The target is a helix-turn-helix protein from Eubacteriales.

Target sequence: MERKTLYLTTEKELRTYMHPLRQKILFLLGRNKDGMTAKQLADALGVAPSSAGHHLAELEAAGLAELARTEKIHGFTAKFYRATNVSISLGKLPAEAAGVRRAVLQNHVSENFNRWADTMDSSDRAGVPSSPEIGELLSGTLYLSKQDMAVLNKLRTFCDAHAQPTEGTAPYEFTLFYARTGDEE

Starting minibinder: MTSKEFFERQLKEYKEDVLRESGFKSLAELKAAYQAGDSPLARLYFNAINMLASFLGDPDEFERFLQ

Folding the sequences together gives this model.
């Protein structure tokens, strides 16, 4: 199953995406299989419901969040939102936007790392033994042949196939980047 | 639009949003909450602001932002 790629190409889209509170909203939505209302997001973020609603509206306008379902509560319709199932790409930005592209990418990676670190800190405080089921960080140099690169393509396919919550699964936030740093021997 | 103009607009937006969202009456109050370490919202915005300041290449920009 292939995920649709959402290309962010305008200043407004980039500003919407990189905003720290909106990144936190996307994270919370990704962890909740049933979706979340503006009220639930506001409670989790420590902000007013109108503020969470504003940020949701900005995300929805950019195609980053969508209505998942509705529910009637005391005659009022509660709207539950989810993160759109898309792969985000900055690959269509022009060359003169390289500085902005770097900032957006670094901001995204930094926020992901901070959430990972918070999770590790919380597990340590709770006395939970370290294990791959909690999380880890892998870093190093890989020496890859052309044939070995096929493994990374399979990993992309695996991630796309597991990008949505399903029964019996737990959410894991995942970040991978790599780059060729030298020439072939 | 230049990268500097983009980052300057982001900093202006973050200044406006953080005071509106946090309920703090000043950026000094927000900074104190960040330093105390018990405000996830303050940490979220300070980390984002510090990242943008680094891209502006001005080591004092973060401090000027807080004024």
């Amino acid at each position: 199953m292939e995920r649709k790629t959402l290309y962010l190409t305008t200043e407004k889209e980039l500003r919407t995406y990189m905003h720290p509170l909106r990144q936190k909203i996307l994270f919370l939505l990704g962890r909740n299989k049933d979706g979340m209302t503006a009220k639930q997001l506001a409670d989790a973020l420590g902000v007013a419901p109108s503020s969470a609603g504003h940020h949701l509206a900005e995300l929805e306008a950019a195609g980053l969040a969508e209505l998942a379902r509705t529910e009637k509560i005391h005659g009022f319709t509660a709207k539950f939102y989810r993160a759109t199932n898309v792969s985000i790409s900055l690959g269509k930005l022009p060359a003169e936007a390289a500085g902005v592209r770097r900032a957006v990418l670094q901001n995204h990676v930094s926020e992901n790392f901070n959430r990972w670190a918070d999770t590790m800190d919380s597990s340590d405080r709770a006395g939970v033994p370290s294990s791959p089921e909690i999380g880890e960080l892998l870093s190093g140099t890989l020496y890859l042949s052309k044939q070995d690169m096929a493994v990374l393509n399979k990993l992309r396919t695996f991630c796309d196939a597991h990008a949505q919550p399903t029964e019996g699964t737990a959410p894991y936030e995942f970040t991978l980047f790599y780059a060729r740093t030298g020439d072939e021997e | 639009m230049t990268s500097k103009e983009f980052f300057e607009r982001q900093l202006k937006e973050y200044k406006e949003d953080v005071l509106r969202e946090s309920g703090f009456k000043s950026l000094a109050e927000l900074k104190a909450a960040y330093q105390a370490g018990d405000s996830p919202l303050a940490r979220l915005y300070f980390n984002a602001i510090n990242m943008l300041a680094s891209f502006l290449g001005d080591p004092d920009e973060f401090e000027r932002f807080l004024q």

All structures and binding outcomes here are predictions from modeled interfaces, not measurements.

The first step changed the binder's Tyr14 to Trp. The tyrosine had hydrogen-bonded to the backbone of the target's Met18 and rested against His19 and Pro20. Predicted binding was improved, and the variant became the parent for further substitutions. Tryptophan lost the hydrogen bond but packed against Met18, His19 and Pro20, so a broader ring probably suited this patch.

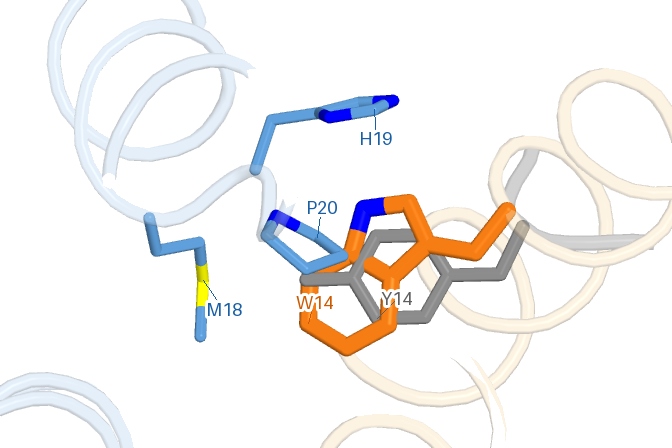
Tyr14 to Trp beside Met18, His19 and Pro20, with the old side chain gray, the new one orange and target residues blue. Only one of the repeated predictions is pictured each time, with dashes for its possible hydrogen bonds; the description keeps to bonds found in a majority of the models.

Next, in the binder's third helix, came Leu44 to Ile, Ala48 to Pro and Met51 to Ile. Leu44 had touched the target's Pro20 and Leu21, Ala48 its Pro20, and Met51 its Gln106 and Asn107. Predicted affinity rose, and all three were kept. Those contacts persisted, while Ile44 reached the target's Lys24 and Pro48 its Glu111. Compact, less flexible side chains may have fitted better, though none was tested alone.

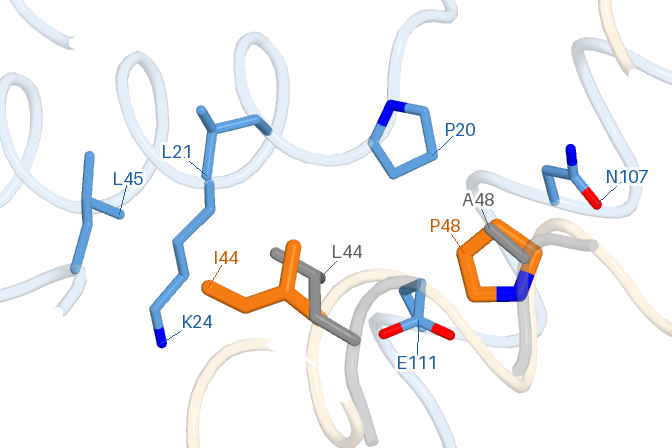
Leu44 to Ile and Ala48 to Pro near target Pro20, Leu21, Lys24 and Glu111.

Then the binder's Met1, which lay against the target's Glu11, went to Phe. Predicted binding was far weaker, and the parent stayed. No reliable complex emerged, leaving the loss unexplained.

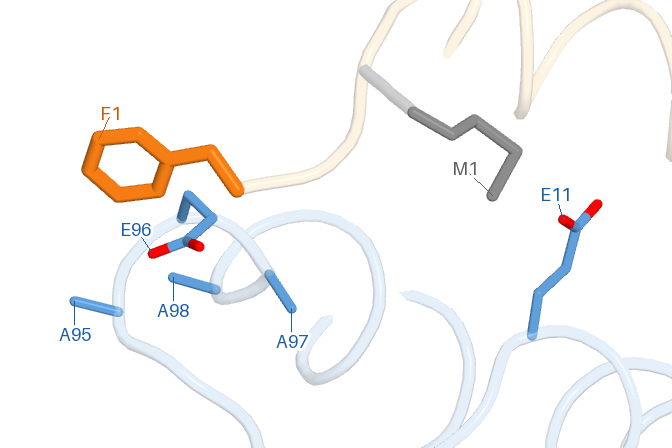
Met1 to Phe near target Glu11, overlaid on the parent's pose.

The following step paired Asp17 to Leu with Leu52 to Ile. Asp17 had hydrogen-bonded to the target's His19, and Leu52 had touched its Met18. The variant was predicted to bind much more weakly and was dropped. Its placement was uncertain, but leucine cannot make that hydrogen bond, which may have mattered.

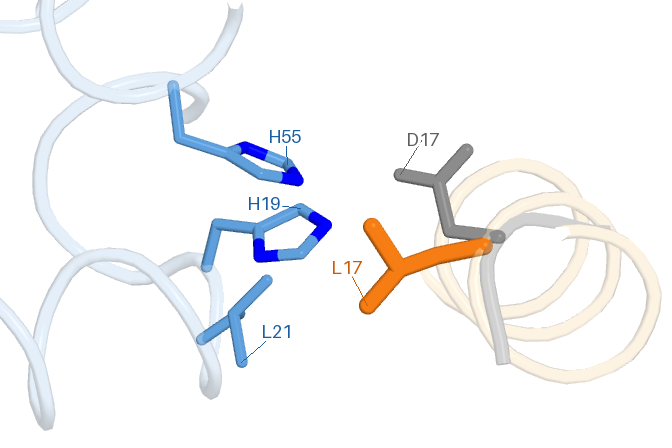
Asp17 to Leu near target His19, overlaid on the parent's pose.

Leu52 to Ile was also tried with Trp14 to Ile, replacing the leucine on the target's Met18 and the ring over Met18, His19 and Pro20. Predicted affinity fell sharply, so the parent remained. Ile14 touched the target's Arg15, Met18 and His19 but missed Pro20, while Ile52 added its Ala103, Val104 and Asn107. The new contacts may not have made up for the ring, though either substitution could have been responsible.

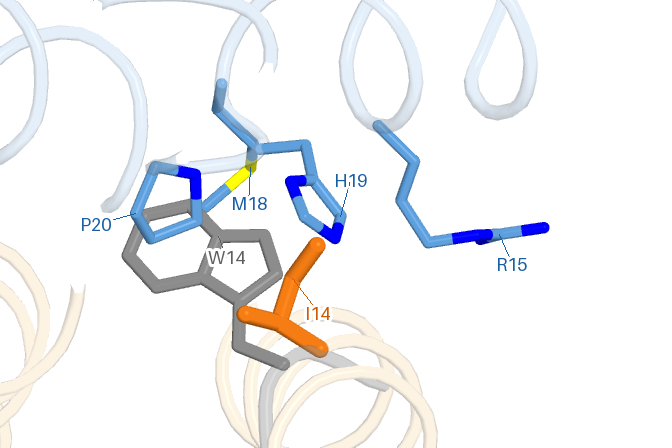
Trp14 to Ile beside target Arg15, Met18, His19 and Pro20, with the parent overlaid on the new pose.

Gln10 to Glu and Leu41 to Trp altered binder residues resting on the target's Arg15 and Val47, respectively. Predicted binding was greatly reduced, and neither was kept. The complex could not be modeled with confidence; tryptophan may have been too bulky beside Val47.

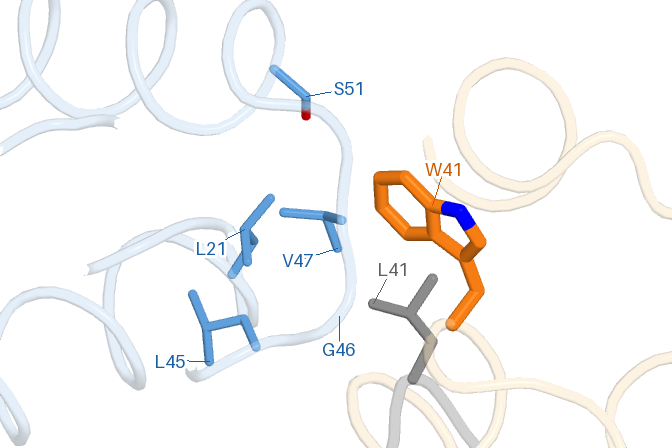
Leu41 to Trp near target Leu21, Leu45 and Val47.

Another step took Gln10 to Phe and Pro40 to Ala. Gln10 had leaned on the target's Arg15, while Pro40 only grazed its Leu45. Again the parent held, as predicted affinity fell steeply. Phe10 spread across the target's Glu11, Leu14, Arg15 and Val100, and Ala40 had no lasting contact. The binder's Phe6 lost the target's Met18 and Trp14 lost His19, suggesting that the new ring disturbed its neighbors.

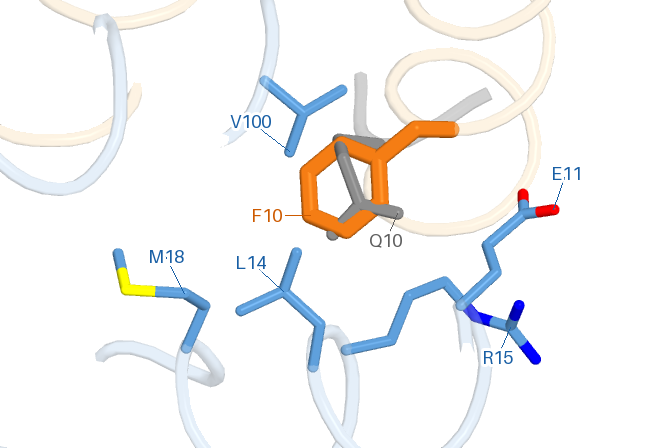
Gln10 to Phe among target Glu11, Leu14, Arg15 and Val100, with the parent overlaid on the new pose.

Phe6 to Leu came with Pro48 to Phe. Phe6 had nestled among the target's Glu11, Leu14, Met18 and Val100, and Pro48 against its Pro20 and Glu111. Predicted binding was much weaker, and both were discarded. With no dependable pose, one can only suspect underfilling at position 6 or crowding at 48.

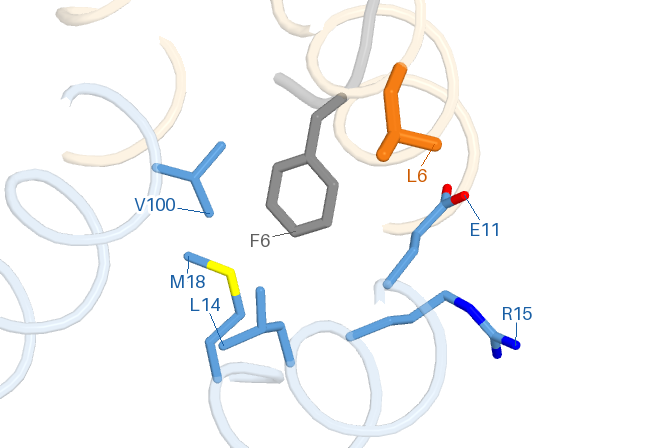
Phe6 to Leu among target Leu14, Met18 and Val100, overlaid on the parent's pose.

Then came Ser3 to Thr and Phe46 to Trp. Ser3 had brushed the target's Glu96, Gly99 and Val100; Phe46 had no consistent contact. This variant was predicted to bind more tightly and became the parent. Thr3 hydrogen-bonded to the backbone of the target's Glu96 and packed on Gly99, plausibly securing the start of the binder's first helix. Trp46 stayed off the interface, but an indirect contribution could not be excluded.

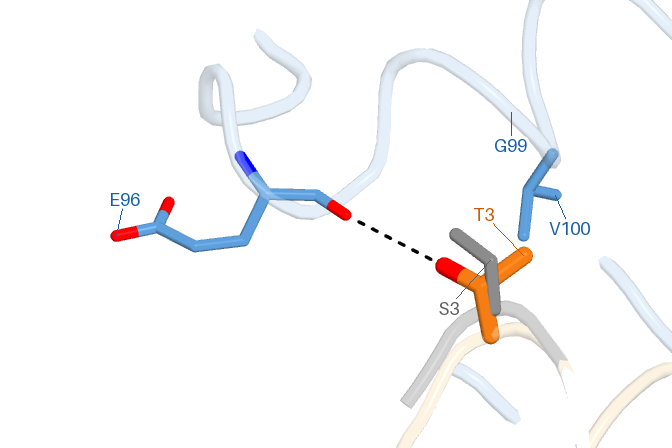
Ser3 to Thr beside target Glu96, Gly99 and Val100.

Asp17 to Asn and Pro48 to Arg replaced the hydrogen-bond partner of the target's His19 and a contact with its Pro20. Predicted affinity fell a long way, and the parent stood. No trustworthy arrangement was found. Losing the acid, or putting a long positive side chain near Pro20, might have been the cause.

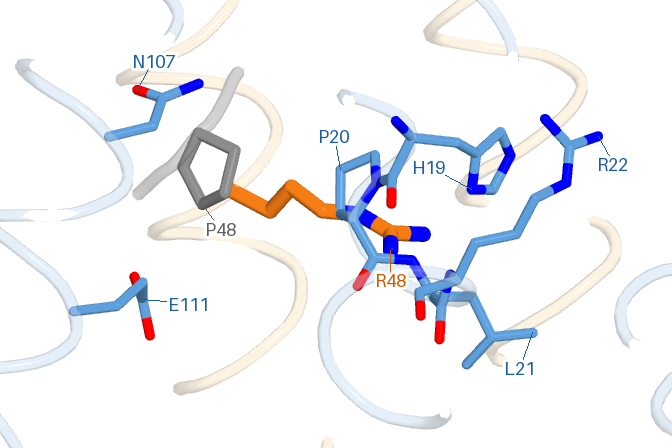
Pro48 to Arg near target Pro20, Asn107 and Glu111, overlaid on the parent's pose.

Gln10 to Tyr was combined with Glu13 to Arg. Gln10 had touched the target's Arg15, and Glu13 had formed salt bridges with its Arg15 and Arg22. Predicted binding was reduced, so the pair was set aside. Tyr10 covered the target's Glu11, Leu14, Arg15 and Val100, and Arg13 paired with Glu11, but the binder's Thr3 lost its hold. Placing a positive charge against the target's Arg15 may also have hurt.

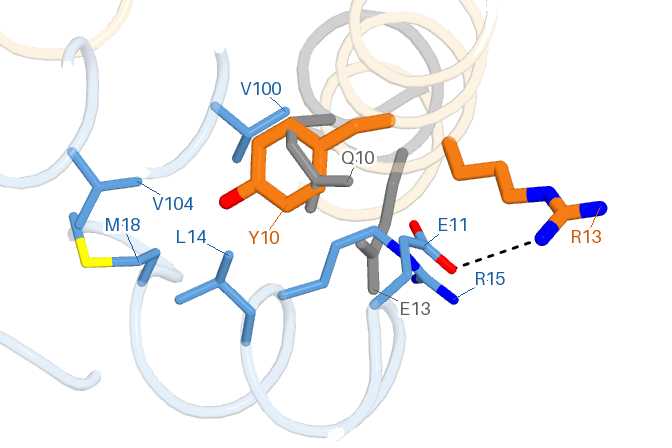
Gln10 to Tyr and Glu13 to Arg near target Glu11 and Arg15, with the parent overlaid on the new pose.

Next were Glu21 to Val and Pro40 to Gly. Glu21 had touched the target's Val47 and hydrogen-bonded to Ser51 and His55; Pro40 had skimmed its Leu45. Far weaker binding was predicted, and neither was retained. The pose was unresolved, but valine offers no side-chain hydrogen bonds, and glycine may have loosened the helix.

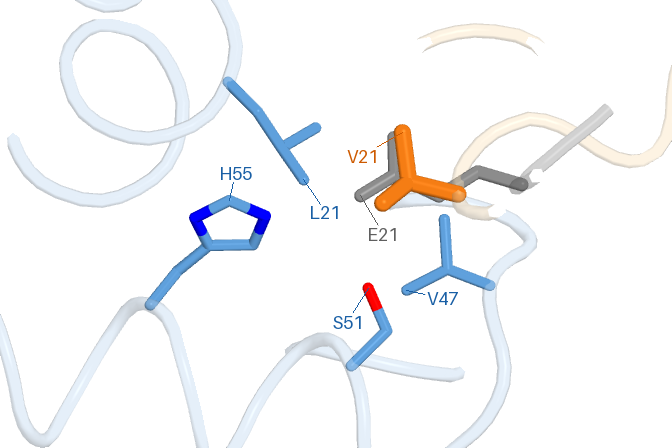
Glu21 to Val near target Val47, Ser51 and His55, overlaid on the parent's pose.

Phe62 to Lys changed a residue in the binder's fourth helix with no regular target contact. Predicted binding was sharply reduced, and phenylalanine stayed. Lysine did not engage the target either, yet Glu21 lost the target's Val47 and Ile51 its Gln106. Perhaps the ring supported the binder's own fold.

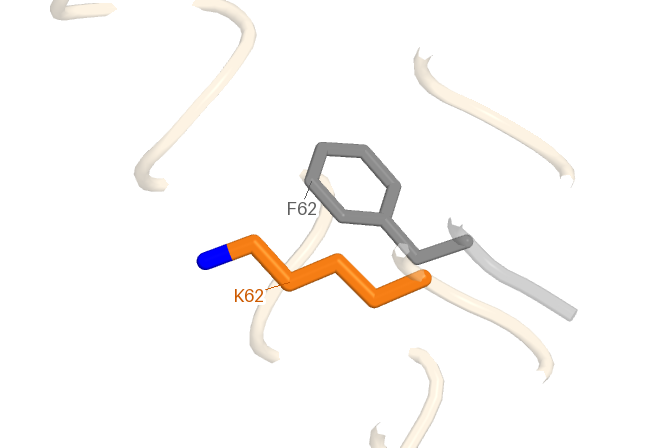
Phe62 to Lys, with no target residue nearby and the parent overlaid on the new pose.

Tyr45 to Phe and Ile51 to Gln followed. Tyr45 had covered the target's His19, Pro20 and Leu21, and Ile51 its Gln106 and Asn107. The variant was predicted to bind more weakly and was not kept. Phe45 retained the ring's contacts, whereas Gln51 traded its packing for a hydrogen bond to the target's Ser110. That may have been a poor exchange, although the missing tyrosine hydroxyl could also have mattered.

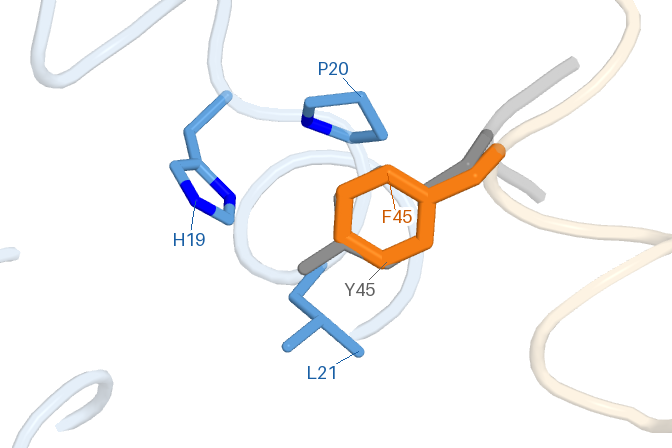
Tyr45 to Phe against target His19, Pro20 and Leu21.

Asp60 to Glu lengthened a binder side chain lacking any persistent target contact. Predicted binding was essentially unchanged, and the parent was retained. Glutamate kept the charge and also stayed clear of the target, which likely explained the tolerance.

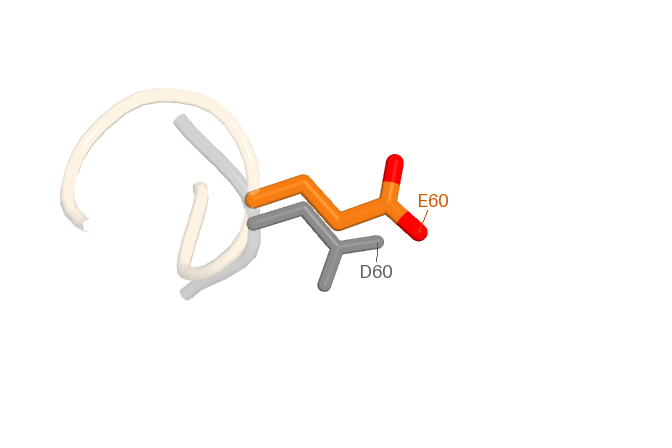
Asp60 to Glu, with no target residue nearby.

Met1 to Phe returned, now with Glu21 to Asp. Met1 had touched the target's Glu11, and Glu21 its Val47, Ser51 and His55. Predicted binding was stronger, making this the new parent. Phe1 packed on Glu11, while Asp21 kept Val47 and the Ser51 hydrogen bond but lost His55. The contacts did not explain the gain. Phe1 alone had fared badly in an earlier parent, so its effect may have depended on context.

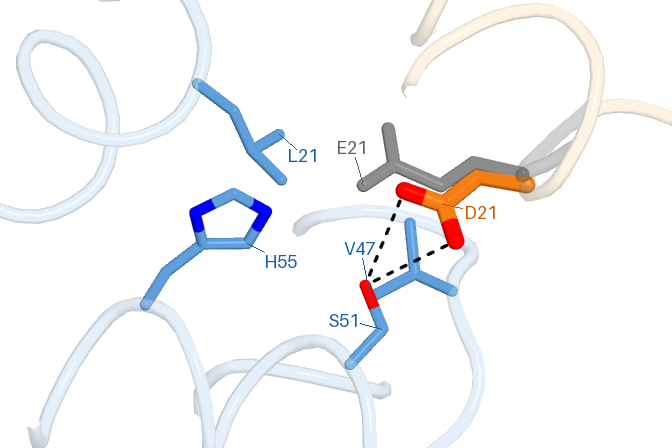
Glu21 to Asp near target Val47, Ser51 and His55.

Phe1 to Tyr was then joined by Phe6 to Ile. Phe1 had touched the target's Glu11, and Phe6 its Glu11, Leu14, Arg15, Met18 and Val100. Predicted affinity fell heavily, and the parent was kept. Tyr1 drifted off the target, while Ile6 gained the target's Glu96 but lost Leu14, Arg15 and Met18, probably being too short to fill the site.

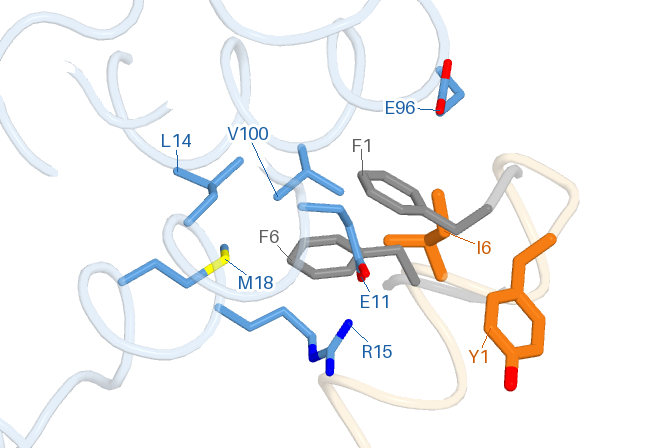
Phe6 to Ile and Phe1 to Tyr near target Glu11, Leu14, Met18 and Val100.

The best design was therefore the parent carrying Phe1, Thr3, Trp14, Asp21, Ile44, Trp46, Pro48 and Ile51. It had a confidently modeled interface and was predicted to bind far more tightly than the start.

Final sequence: FTTKEFFERQLKEWKEDVLRDSGFKSLAELKAAYQAGDSPLARIYWNPINILASFLGDPDEFERFLQ

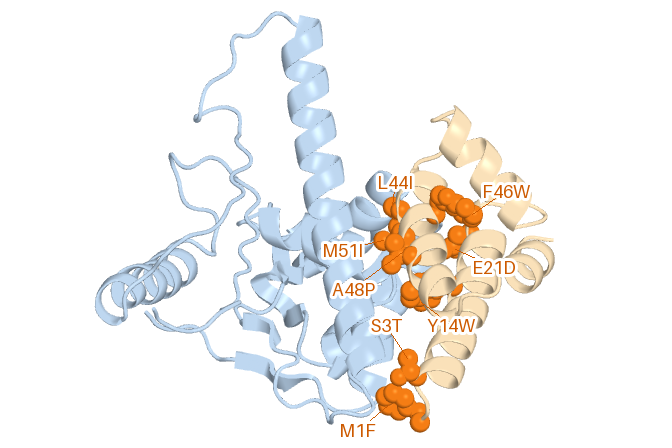
The final complex, with the target pale blue, the binder pale orange and substituted side chains as orange spheres.

The predictions favored aromatic binder residues over the target's nonpolar patches: Phe6 against Leu14, Met18 and Val100, Trp14 across Met18 to Pro20, and Tyr45 over His19 to Leu21. Phe7 and Phe55, never varied, covered the target's Ala103 region. Compact nonpolar residues suited binder positions 44, 48 and 51. Around these, the favored polar contacts were Thr3 to the target's Glu96 backbone, Glu13 to its Arg15, Asp17 to its His19 and Asp21 to its Ser51.

The predictions disfavored smaller side chains at binder positions 6 and 14, rings at 10, bulk at 41 or 48, and loss of the acids at 13, 17 or 21, though all these lessons came from paired substitutions. They also argued against replacing Phe62 with a charge, even away from the interface.